# Editing a minibinder against an elongation factor G-binding protein

Target, the C-terminal treble-clef zinc-finger domain-containing protein of the elongation factor G-binding type: MKPLSAAEIRSSIVNATAEEIARMPLPGLHETIWDEREYLGWRDPQVTQRGYIVFWRGDTPLGMVLRAATRGPGRSMSAFCSLCRTQQPAHQVSLFSVPKAGQAGRDGNTVGTYICSDLACSTLIRILPPPSQMQPNPAAEMVVTRGAGLLARLEGFTNEVLKPAE

Starting binder, 73 residues: EELAKEFEKLGEGLFILLQRFMAENPDKDPPFFTSSKKEKGEAQEIKNEMKAIAKQMGISEEEVYRKALEAVQ

A model of the two together, with the target as the first chain:
């Protein structure tokens, strides 16, 4: 993805107050490998249930604040992330709740889905092995396919976040 | 408490059911769970999950409930 500055990241957040945006911790932007991700995601080091996602929706940076549910996976051993669609250990996938943008979010409306708990699956899809040993795809072609699917699903989720409440 | 354990079991069953569906249907998008201010609490959250899963699978909420309980047994 194209690099984002700290200012672009803060201005991109659609579901938080100006004070919350100003207090939002940033990841190490100087250490970020922008070319090897579809989105930038990170967890808040102090507010452990909170996370953030920022990506380019077309030519516009779009960011959101997320909150992880406290409910664990129970006895489940594996889970699919809704963004990357990879199967992972269940404890590495969390239900995230996202306030809707604008007045709908201020009124308490949210959108939720299951996402990798570390919000880093845009990088994970580049190192995961092929799903089949009988028909392995080339690593580069597989990463391109995984990334395109991830971005399409992230855009679909973001559409729901931007939609007015019904 | 007994009611909280019942919702936890149902929630686990819904998770298992959804994961099986996603594994069997790689071309389908996962469901999104919408909620409003008046729809809060664990029971309402589970009902919202059942509704979304039922829509995605094209079956009734009652069938989703039944399948979720079977998945944990």
């Amino acid at each position: 993805m194209k690099p984002l500055s700290a200012a672009e990241i803060r201005s991109s957040i659609v579901n938080a107050t100006a004070e919350e945006i100003a207090r939002m911790p940033l990841p190490g932007l100087h250490e970020t490998i922008w070319d090897e991700r579809e989105y930038l995601g990170w967890r808040d080091p102090q507010v452990t249930q909170r996370g953030y996602i920022v990506f380019w929706r077309g030519d516009t940076p779009l960011g959101m604040v997320l909150r992880a549910a406290t409910r664990g996976p129970g006895r489940s051993m594996s889970a699919f992330c809704s963004l990357c669609r990879t199967q992972q250990p269940a404890h590495q996938v969390s239900l995230f709740s996202v306030p809707k943008a604008g007045q709908a979010g201020r009124d308490g409306n949210t959108v939720g889905t299951y996402i990798c708990s570390d919000l880093a699956c845009s990088t994970l899809i580049r190192i995961l092995p092929p799903p089949s040993q009988m028909q392995p795809n080339p690593a580069a072609e597989m990463v391109v396919t995984r990334g395109a699917g991830l971005l399409a699903r992230l855009e679909g989720f973001t559409n729901e976040v931007l939609k007015p409440a019904e | 408490e007994e009611l909280a354990k019942e919702f936890e079991k149902l929630g686990e069953g819904l998770f298992i059911l959804l994961q099986r569906f996603m594994a069997e249907n790689p071309d389908k998008d996962p469901p999104f769970f919408t909620s409003s201010k008046k729809e809060k609490g664990e029971a309402q959250e589970i009902k919202n999950e059942m509704k979304a899963i039922a829509k995605q699978m094209g079956i009734s909420e009652e069938e989703v409930y039944r399948k979720a309980l079977e998945a944990v047994q």

The binder's first helix lies against target Ala79, Phe80 and Tyr114. A loop then passes target Arg85 and leads into a strand that pairs with target Thr110 and Gly112. All structures and binding changes here come from computation, not experiment. Each mutant is built on the current lead, initially the starting binder.

## Isoleucine 16 to glutamine

Binder Ile16, in the first helix, only grazes target Ser76. Glutamine here likely makes the binder neither tighter nor looser, and is not kept. It brushes target Arg75 and Ser76, probably too lightly for polarity to matter.

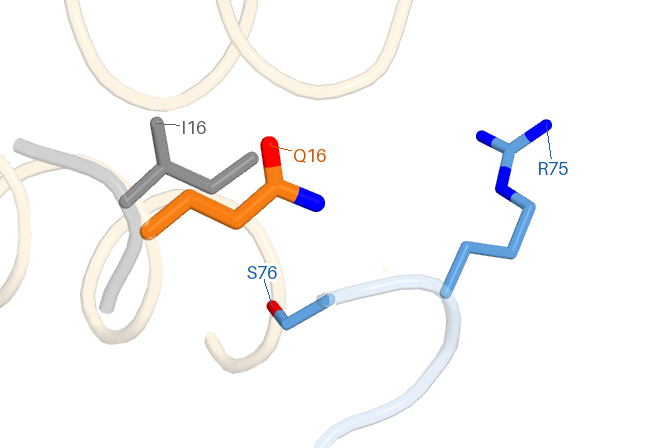
Isoleucine 16 to glutamine near target Arg75 and Ser76, with the old side chain gray, the new one orange and target residues blue. The close-ups each come from a single predicted structure, whose polar contacts are dashed; the text follows the consensus of the predictions, so the two can differ.

## Lysine 37 to arginine

Binder Lys37, in the loop after the strand, rests against target Asp107. Applied to the current lead, arginine is predicted to be binding-neutral, so lysine stays. Arginine also reaches target Gly108, but presumably offers the aspartate much the same positive charge.

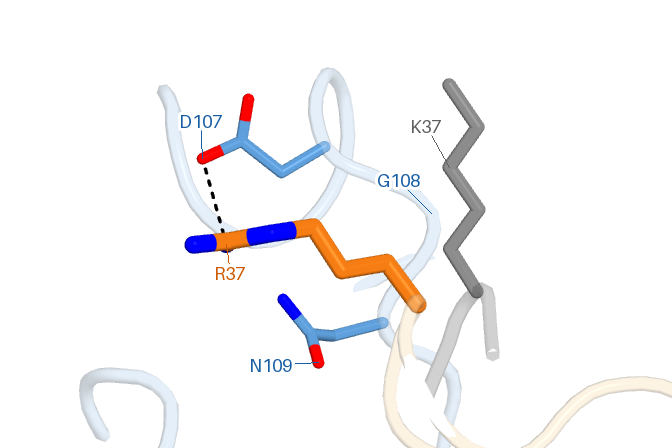
Lysine 37 to arginine, with target Asp107, Gly108 and Asn109.

## Proline 30 to leucine and glutamate 49 to glutamine

Binder Pro30, in the loop before the strand, touches target Ser82 and Arg153. Binder Glu49, in the second helix, forms a salt bridge with target Arg71. Given both edits, the mutant is expected to far surpass the current lead in binding, and replaces it.

Leu30 meets target Phe80, Ser82, Arg85 and Tyr114, while Gln49 makes no lasting contact. Binder Asp29 now touches target Arg153, though binder Gln19 and Pro26 lose some contact. Burying leucine against aromatic rings is a plausible explanation, but neither edit is tested alone.

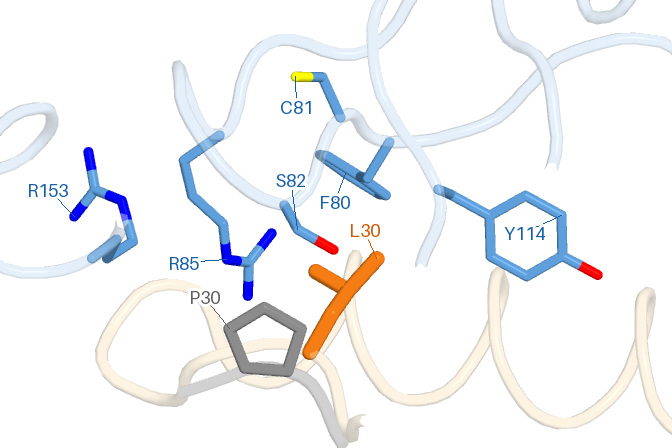
Proline 30 to leucine, with target Phe80, Ser82, Arg85, Tyr114 and Arg153.

## Leucine 30 to isoleucine

Binder Leu30 sits among target Phe80, Ser82, Arg85 and Tyr114. With isoleucine, predicted binding is much worse, and leucine stays. Ile30 keeps target Phe80 and Ser82 and adds Cys81, but loses Arg85 and Tyr114. Binder Pro31 also loses its backbone hydrogen bond to target Thr113. Branching closer to the backbone probably spoils the fit, despite similar hydrophobicity.

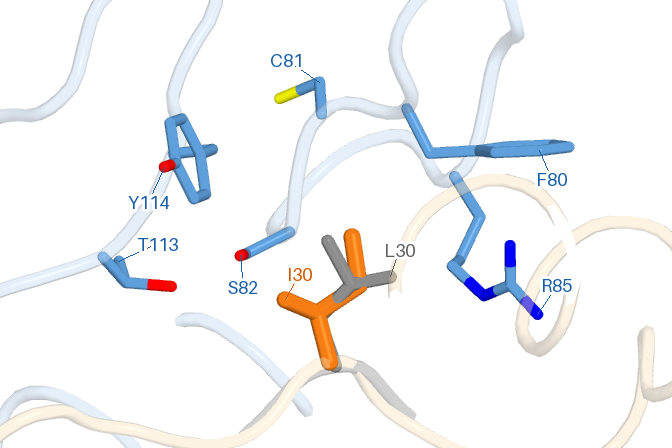
Leucine 30 to isoleucine, with target Phe80, Cys81, Ser82, Arg85 and Tyr114.

## Leucine 30 to aspartate

This edit puts a short, charged side chain where binder Leu30 meets target Phe80 and Tyr114. The modelled interface binds far worse, and the edit is dropped. No reliable bound structure emerges, but burying a carboxylate against these rings is likely costly.

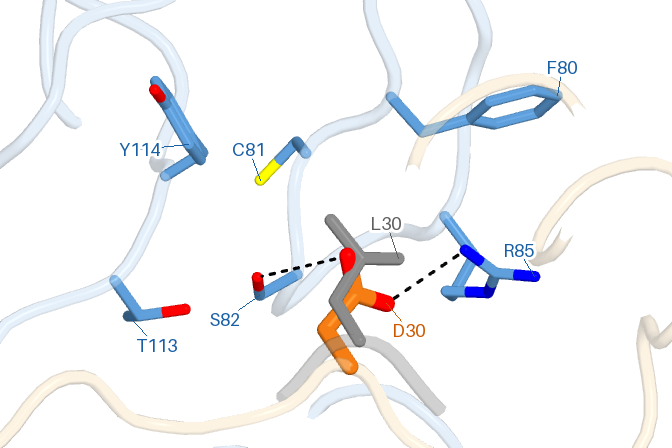
Leucine 30 to aspartate, with target Phe80, Ser82, Arg85 and Tyr114.

## Alanine 23 to lysine and phenylalanine 32 to proline

Binder Ala23, late in the first helix, touches target Phe80. Binder Phe32, just before the strand, lies against target Val111, Thr113, Gly156, Phe157 and Glu160. Together, the edits shift predicted binding very unfavorably and are discarded. The model cannot place this mutant with confidence. Losing the aromatic ring could be responsible, but so could the lysine.

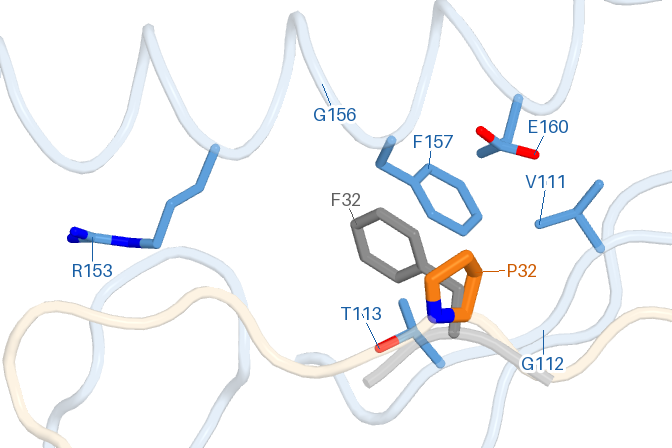
Phenylalanine 32 to proline, with target Val111, Thr113, Gly156, Phe157 and Glu160.

## Methionine 22 to lysine and glutamine 73 to arginine

Binder Met22, in the first helix, touches target Phe80 and Arg85 and hydrogen-bonds to that arginine through its backbone. The binder's terminal Gln73 has no consistent partner. The pair likely makes a much looser binder than the current lead, which stands.

Lys22 still touches target Phe80 but brings positive charge near Arg85, and binder Asn25, Lys28 and Leu30 all lose hold of that arginine. Binder Arg73 merely skims target Arg75. Repulsion at position 22 is the likelier cause, though it is not isolated.

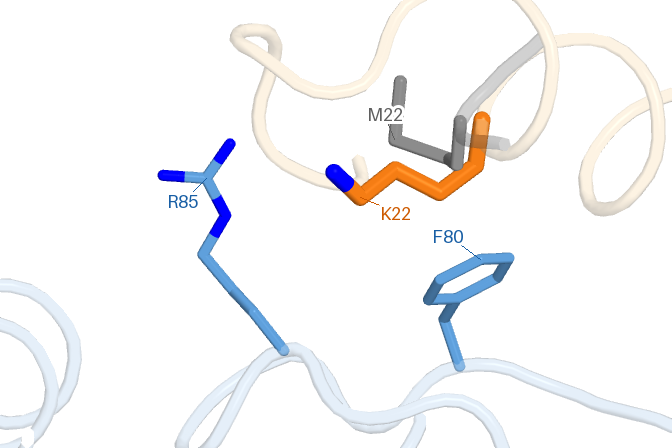
Methionine 22 to lysine, with target Phe80 and Arg85.

## Alanine 23 to glycine

The methyl group of binder Ala23 meets target Phe80. Removing it strongly disfavors binding in the prediction, so alanine stays. The binder's position becomes uncertain. Glycine offers the ring no side chain and tends to destabilize helices, and either effect could contribute.

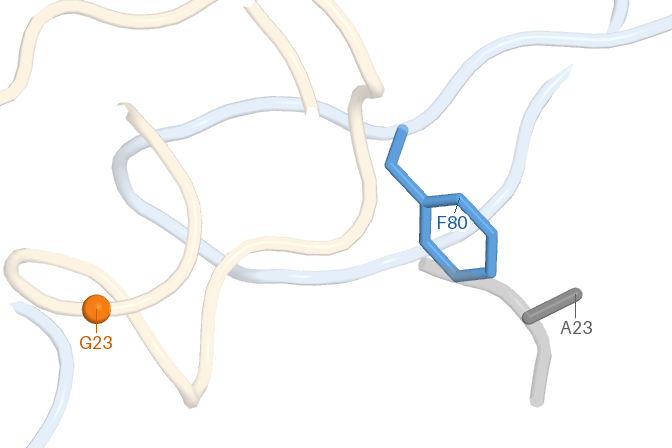
Alanine 23 to glycine beside target Phe80, with the mutant laid onto the earlier design's pose.

## Glutamine 19 to methionine and phenylalanine 32 to proline

Binder Gln19, in the first helix, touches target Ala79 and hydrogen-bonds to the backbone of Phe80. Binder Phe32 spans target Val111, Thr113, Gly156, Phe157 and Glu160. This mutant is expected to fall short of the current lead in binding, and is set aside.

Met19 reaches target Ala79, Phe80 and Tyr114, but Pro32 retains only Glu160. Binder Pro26 regains a hydrogen bond to target Arg85, while binder Leu30 loses target Phe80 and Arg85, and binder Pro31 loses target Thr113. A disturbed loop may be the cause, though this mutant alone cannot separate the edits.

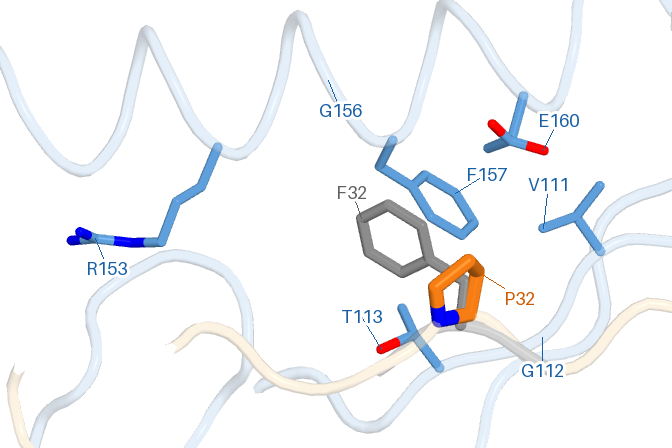
Phenylalanine 32 to proline, with target Thr113, Gly156, Phe157 and Glu160.

## Serine 35 to leucine

Binder Ser35, in the strand, pairs backbone to backbone with target Thr110. The leucine mutant is predicted to bind far worse and is not kept. It yields no dependable pose. Leucine could make the same backbone bond, so the contacts do not explain the loss, though its bulk may interfere.

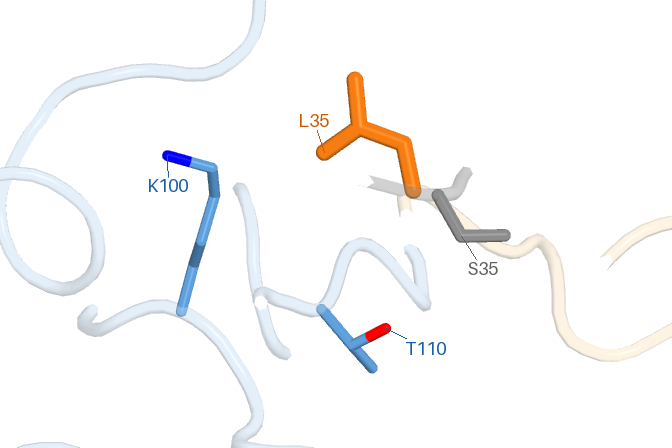
Serine 35 to leucine, with target Lys100 and Thr110.

## Glutamine 19 to methionine

Here binder Gln19, which touches target Ala79 and bonds to the Phe80 backbone, changes alone. The computed interface binds better, and this mutant becomes the current lead.

Met19 trades the hydrogen bond for contact with target Ala79, Phe80 and Tyr114. Its flexible, nonpolar side chain probably suits this aromatic surface better than an amide. The result also points to Pro32 as the liability in the preceding mutant.

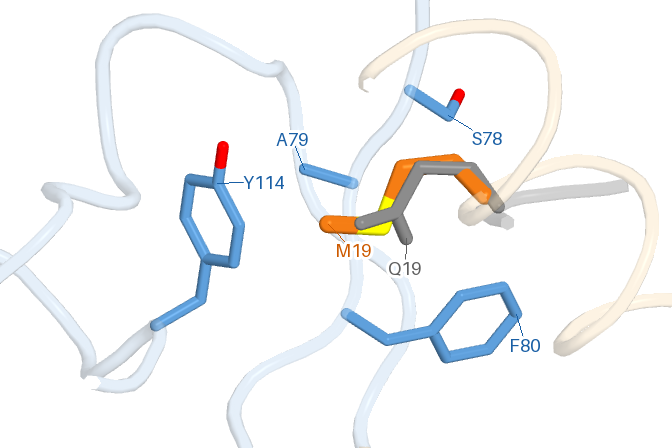
Glutamine 19 to methionine, with target Ala79, Phe80 and Tyr114.

## Alanine 23 to glutamate

Binder Ala23 borders target Phe80. Placed in the current lead, glutamate leaves predicted binding about where it was, and is not adopted. Glu23 still touches the ring. Taken with the glycine result, this suggests the position needs a helix-friendly side chain, which need not be small.

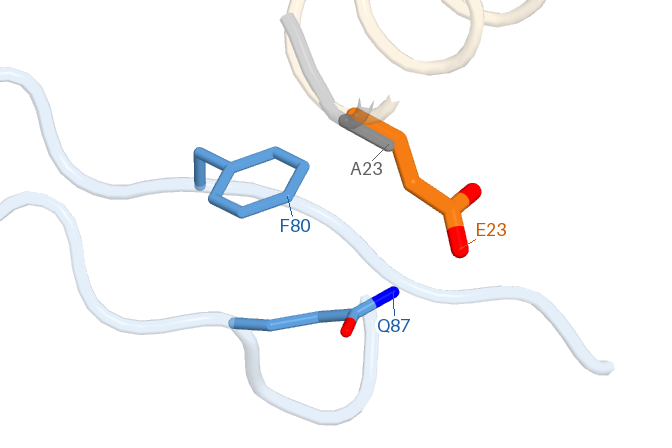
Alanine 23 to glutamate, with target Phe80 and Gln87.

## Glutamate 8 to glutamine and serine 35 to proline

In the current lead, binder Glu8 in the first helix forms a salt bridge with target Arg71, and binder Ser35 pairs with target Thr110. These edits likely make a much looser binder, and neither is kept. No convincing complex is modelled. Glutamine removes a charge and proline removes the backbone NH that strands use for pairing, so either could matter.

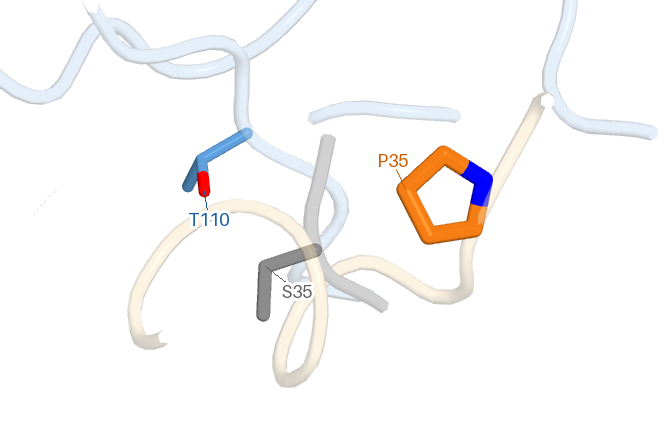
Serine 35 to proline beside target Thr110, with the mutant laid onto the earlier design's pose.

## Phenylalanine 15 to glutamine and leucine 18 to asparagine

In the first helix, binder Phe15 nestles among target Pro73, Met77, Ala79, Ala90 and Tyr114, and binder Leu18 also touches that tyrosine. The two edits are predicted to disfavor binding heavily, and the current lead stands. No trustworthy pose results. Amides probably cover this largely nonpolar patch poorly, though each edit's share is unknown.

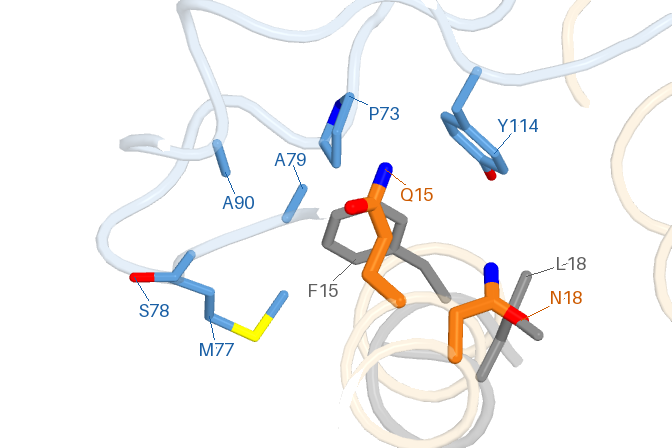
Phenylalanine 15 to glutamine and leucine 18 to asparagine, with target Pro73, Met77, Ala79, Ala90 and Tyr114.

## Glutamate 8 to aspartate

Binder Glu8 lies along target Arg71 and pairs with its charge. Given aspartate, the mutant is expected to roughly equal the current lead in binding, so glutamate stays. The shorter Asp8 hardly reaches the arginine, suggesting that this salt bridge contributes little.

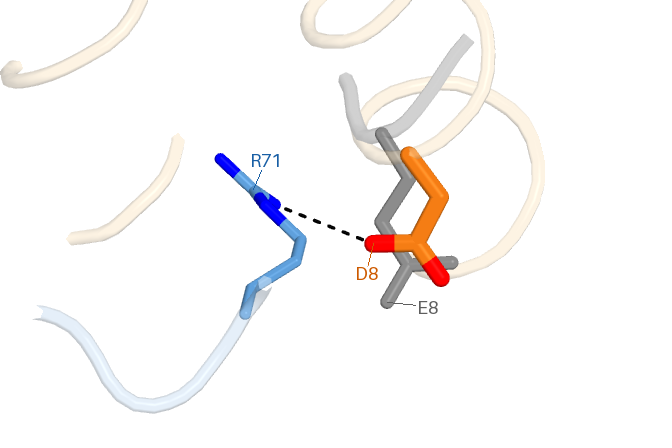
Glutamate 8 to aspartate, with target Arg71.

## Methionine 22 to phenylalanine and phenylalanine 32 to proline

Binder Met22 engages target Phe80 and Arg85, while binder Phe32 covers target Thr113, Gly156, Phe157 and Glu160. This mutant is predicted to bind much worse and is dropped.

Phe22 keeps only target Phe80, and Pro32 meets target Val111, Phe157 and Glu160. Binder Asn25 and Leu30 lose target Arg85, and Leu30 trades target Phe80 for Tyr114. New contacts, including a salt bridge from binder Asp29 to target Arg85, apparently cannot compensate. Either edit could be unsettling the loop.

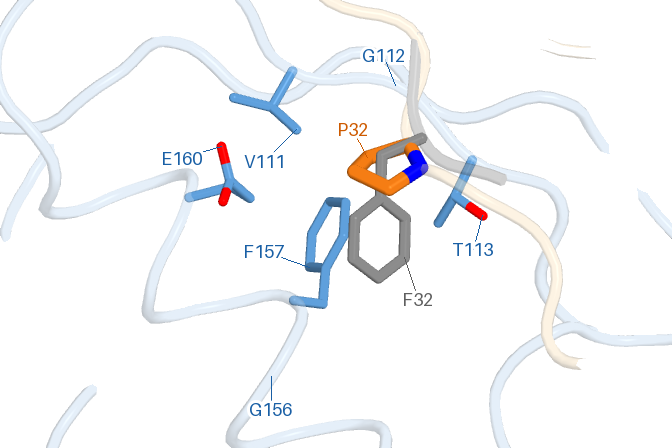
Phenylalanine 32 to proline, with target Val111, Thr113, Gly156, Phe157 and Glu160.

## Leucine 30 to isoleucine and phenylalanine 32 to glutamine

Binder Leu30 now touches target Phe80, Ser82 and Arg85, and binder Phe32 touches target Thr113, Gly156, Phe157 and Glu160. With both changed, the modelled interface binds far worse, and the current lead remains.

Ile30 again meets target Cys81 and loses Arg85, as binder Met22 and Asn25 also lose contacts with that arginine. Gln32 gains target Val111 but leaves Thr113 and Gly156. Isoleucine alone carried a large predicted cost earlier, so glutamine's contribution is unclear.

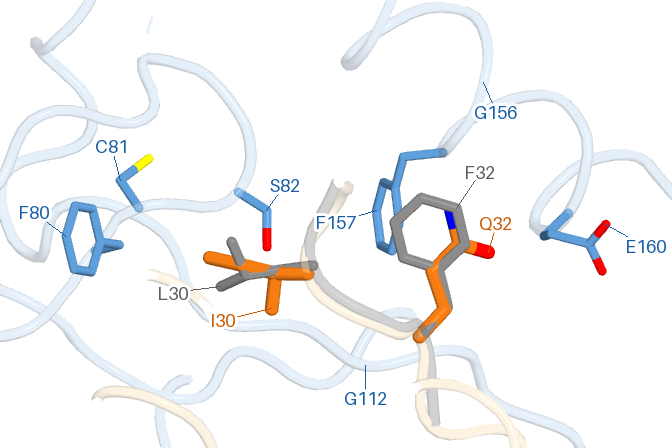
Leucine 30 to isoleucine and phenylalanine 32 to glutamine, with target Phe80, Cys81, Ser82, Gly156, Phe157 and Glu160.

## What this target wants from a binder

The best design carries glutamine 19 to methionine, proline 30 to leucine and glutamate 49 to glutamine. Its interface is modelled with confidence, and its predicted binding is far better than that of the starting binder.

Final sequence: EELAKEFEKLGEGLFILLMRFMAENPDKDLPFFTSSKKEKGEAQEIKNQMKAIAKQMGISEEEVYRKALEAVQ

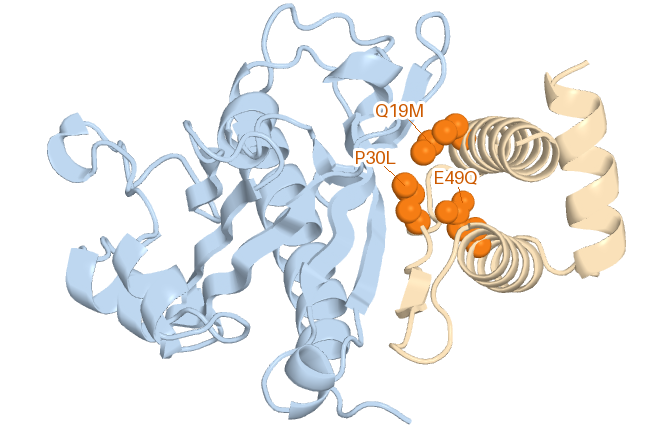
The final complex, with the target pale blue, the binder pale orange and side chains that differ from the start as orange spheres.

The predictions favor nonpolar cover for target Ala79, Phe80 and Tyr114, supplied by binder Phe15, Leu18, Met19, Met22 and Leu30. Shape counts too, since position 30 prefers leucine to isoleucine or aspartate. They also favor keeping binder Phe32 against target Gly156 and Phe157, the strand pairing of binder Phe33 and Ser35 with target Gly112 and Thr110, and the backbone hydrogen bonds to target Arg85.

Binder positions 8, 16 and 37 tolerate the single edits tried, and position 23 accepts alanine or glutamate. The predictions argue against glycine at 23, proline at 32 and leucine at 35. From combined edits only, they also caution against amides at 15 and 18, proline at 35, and lysine at 22, beside target Arg85.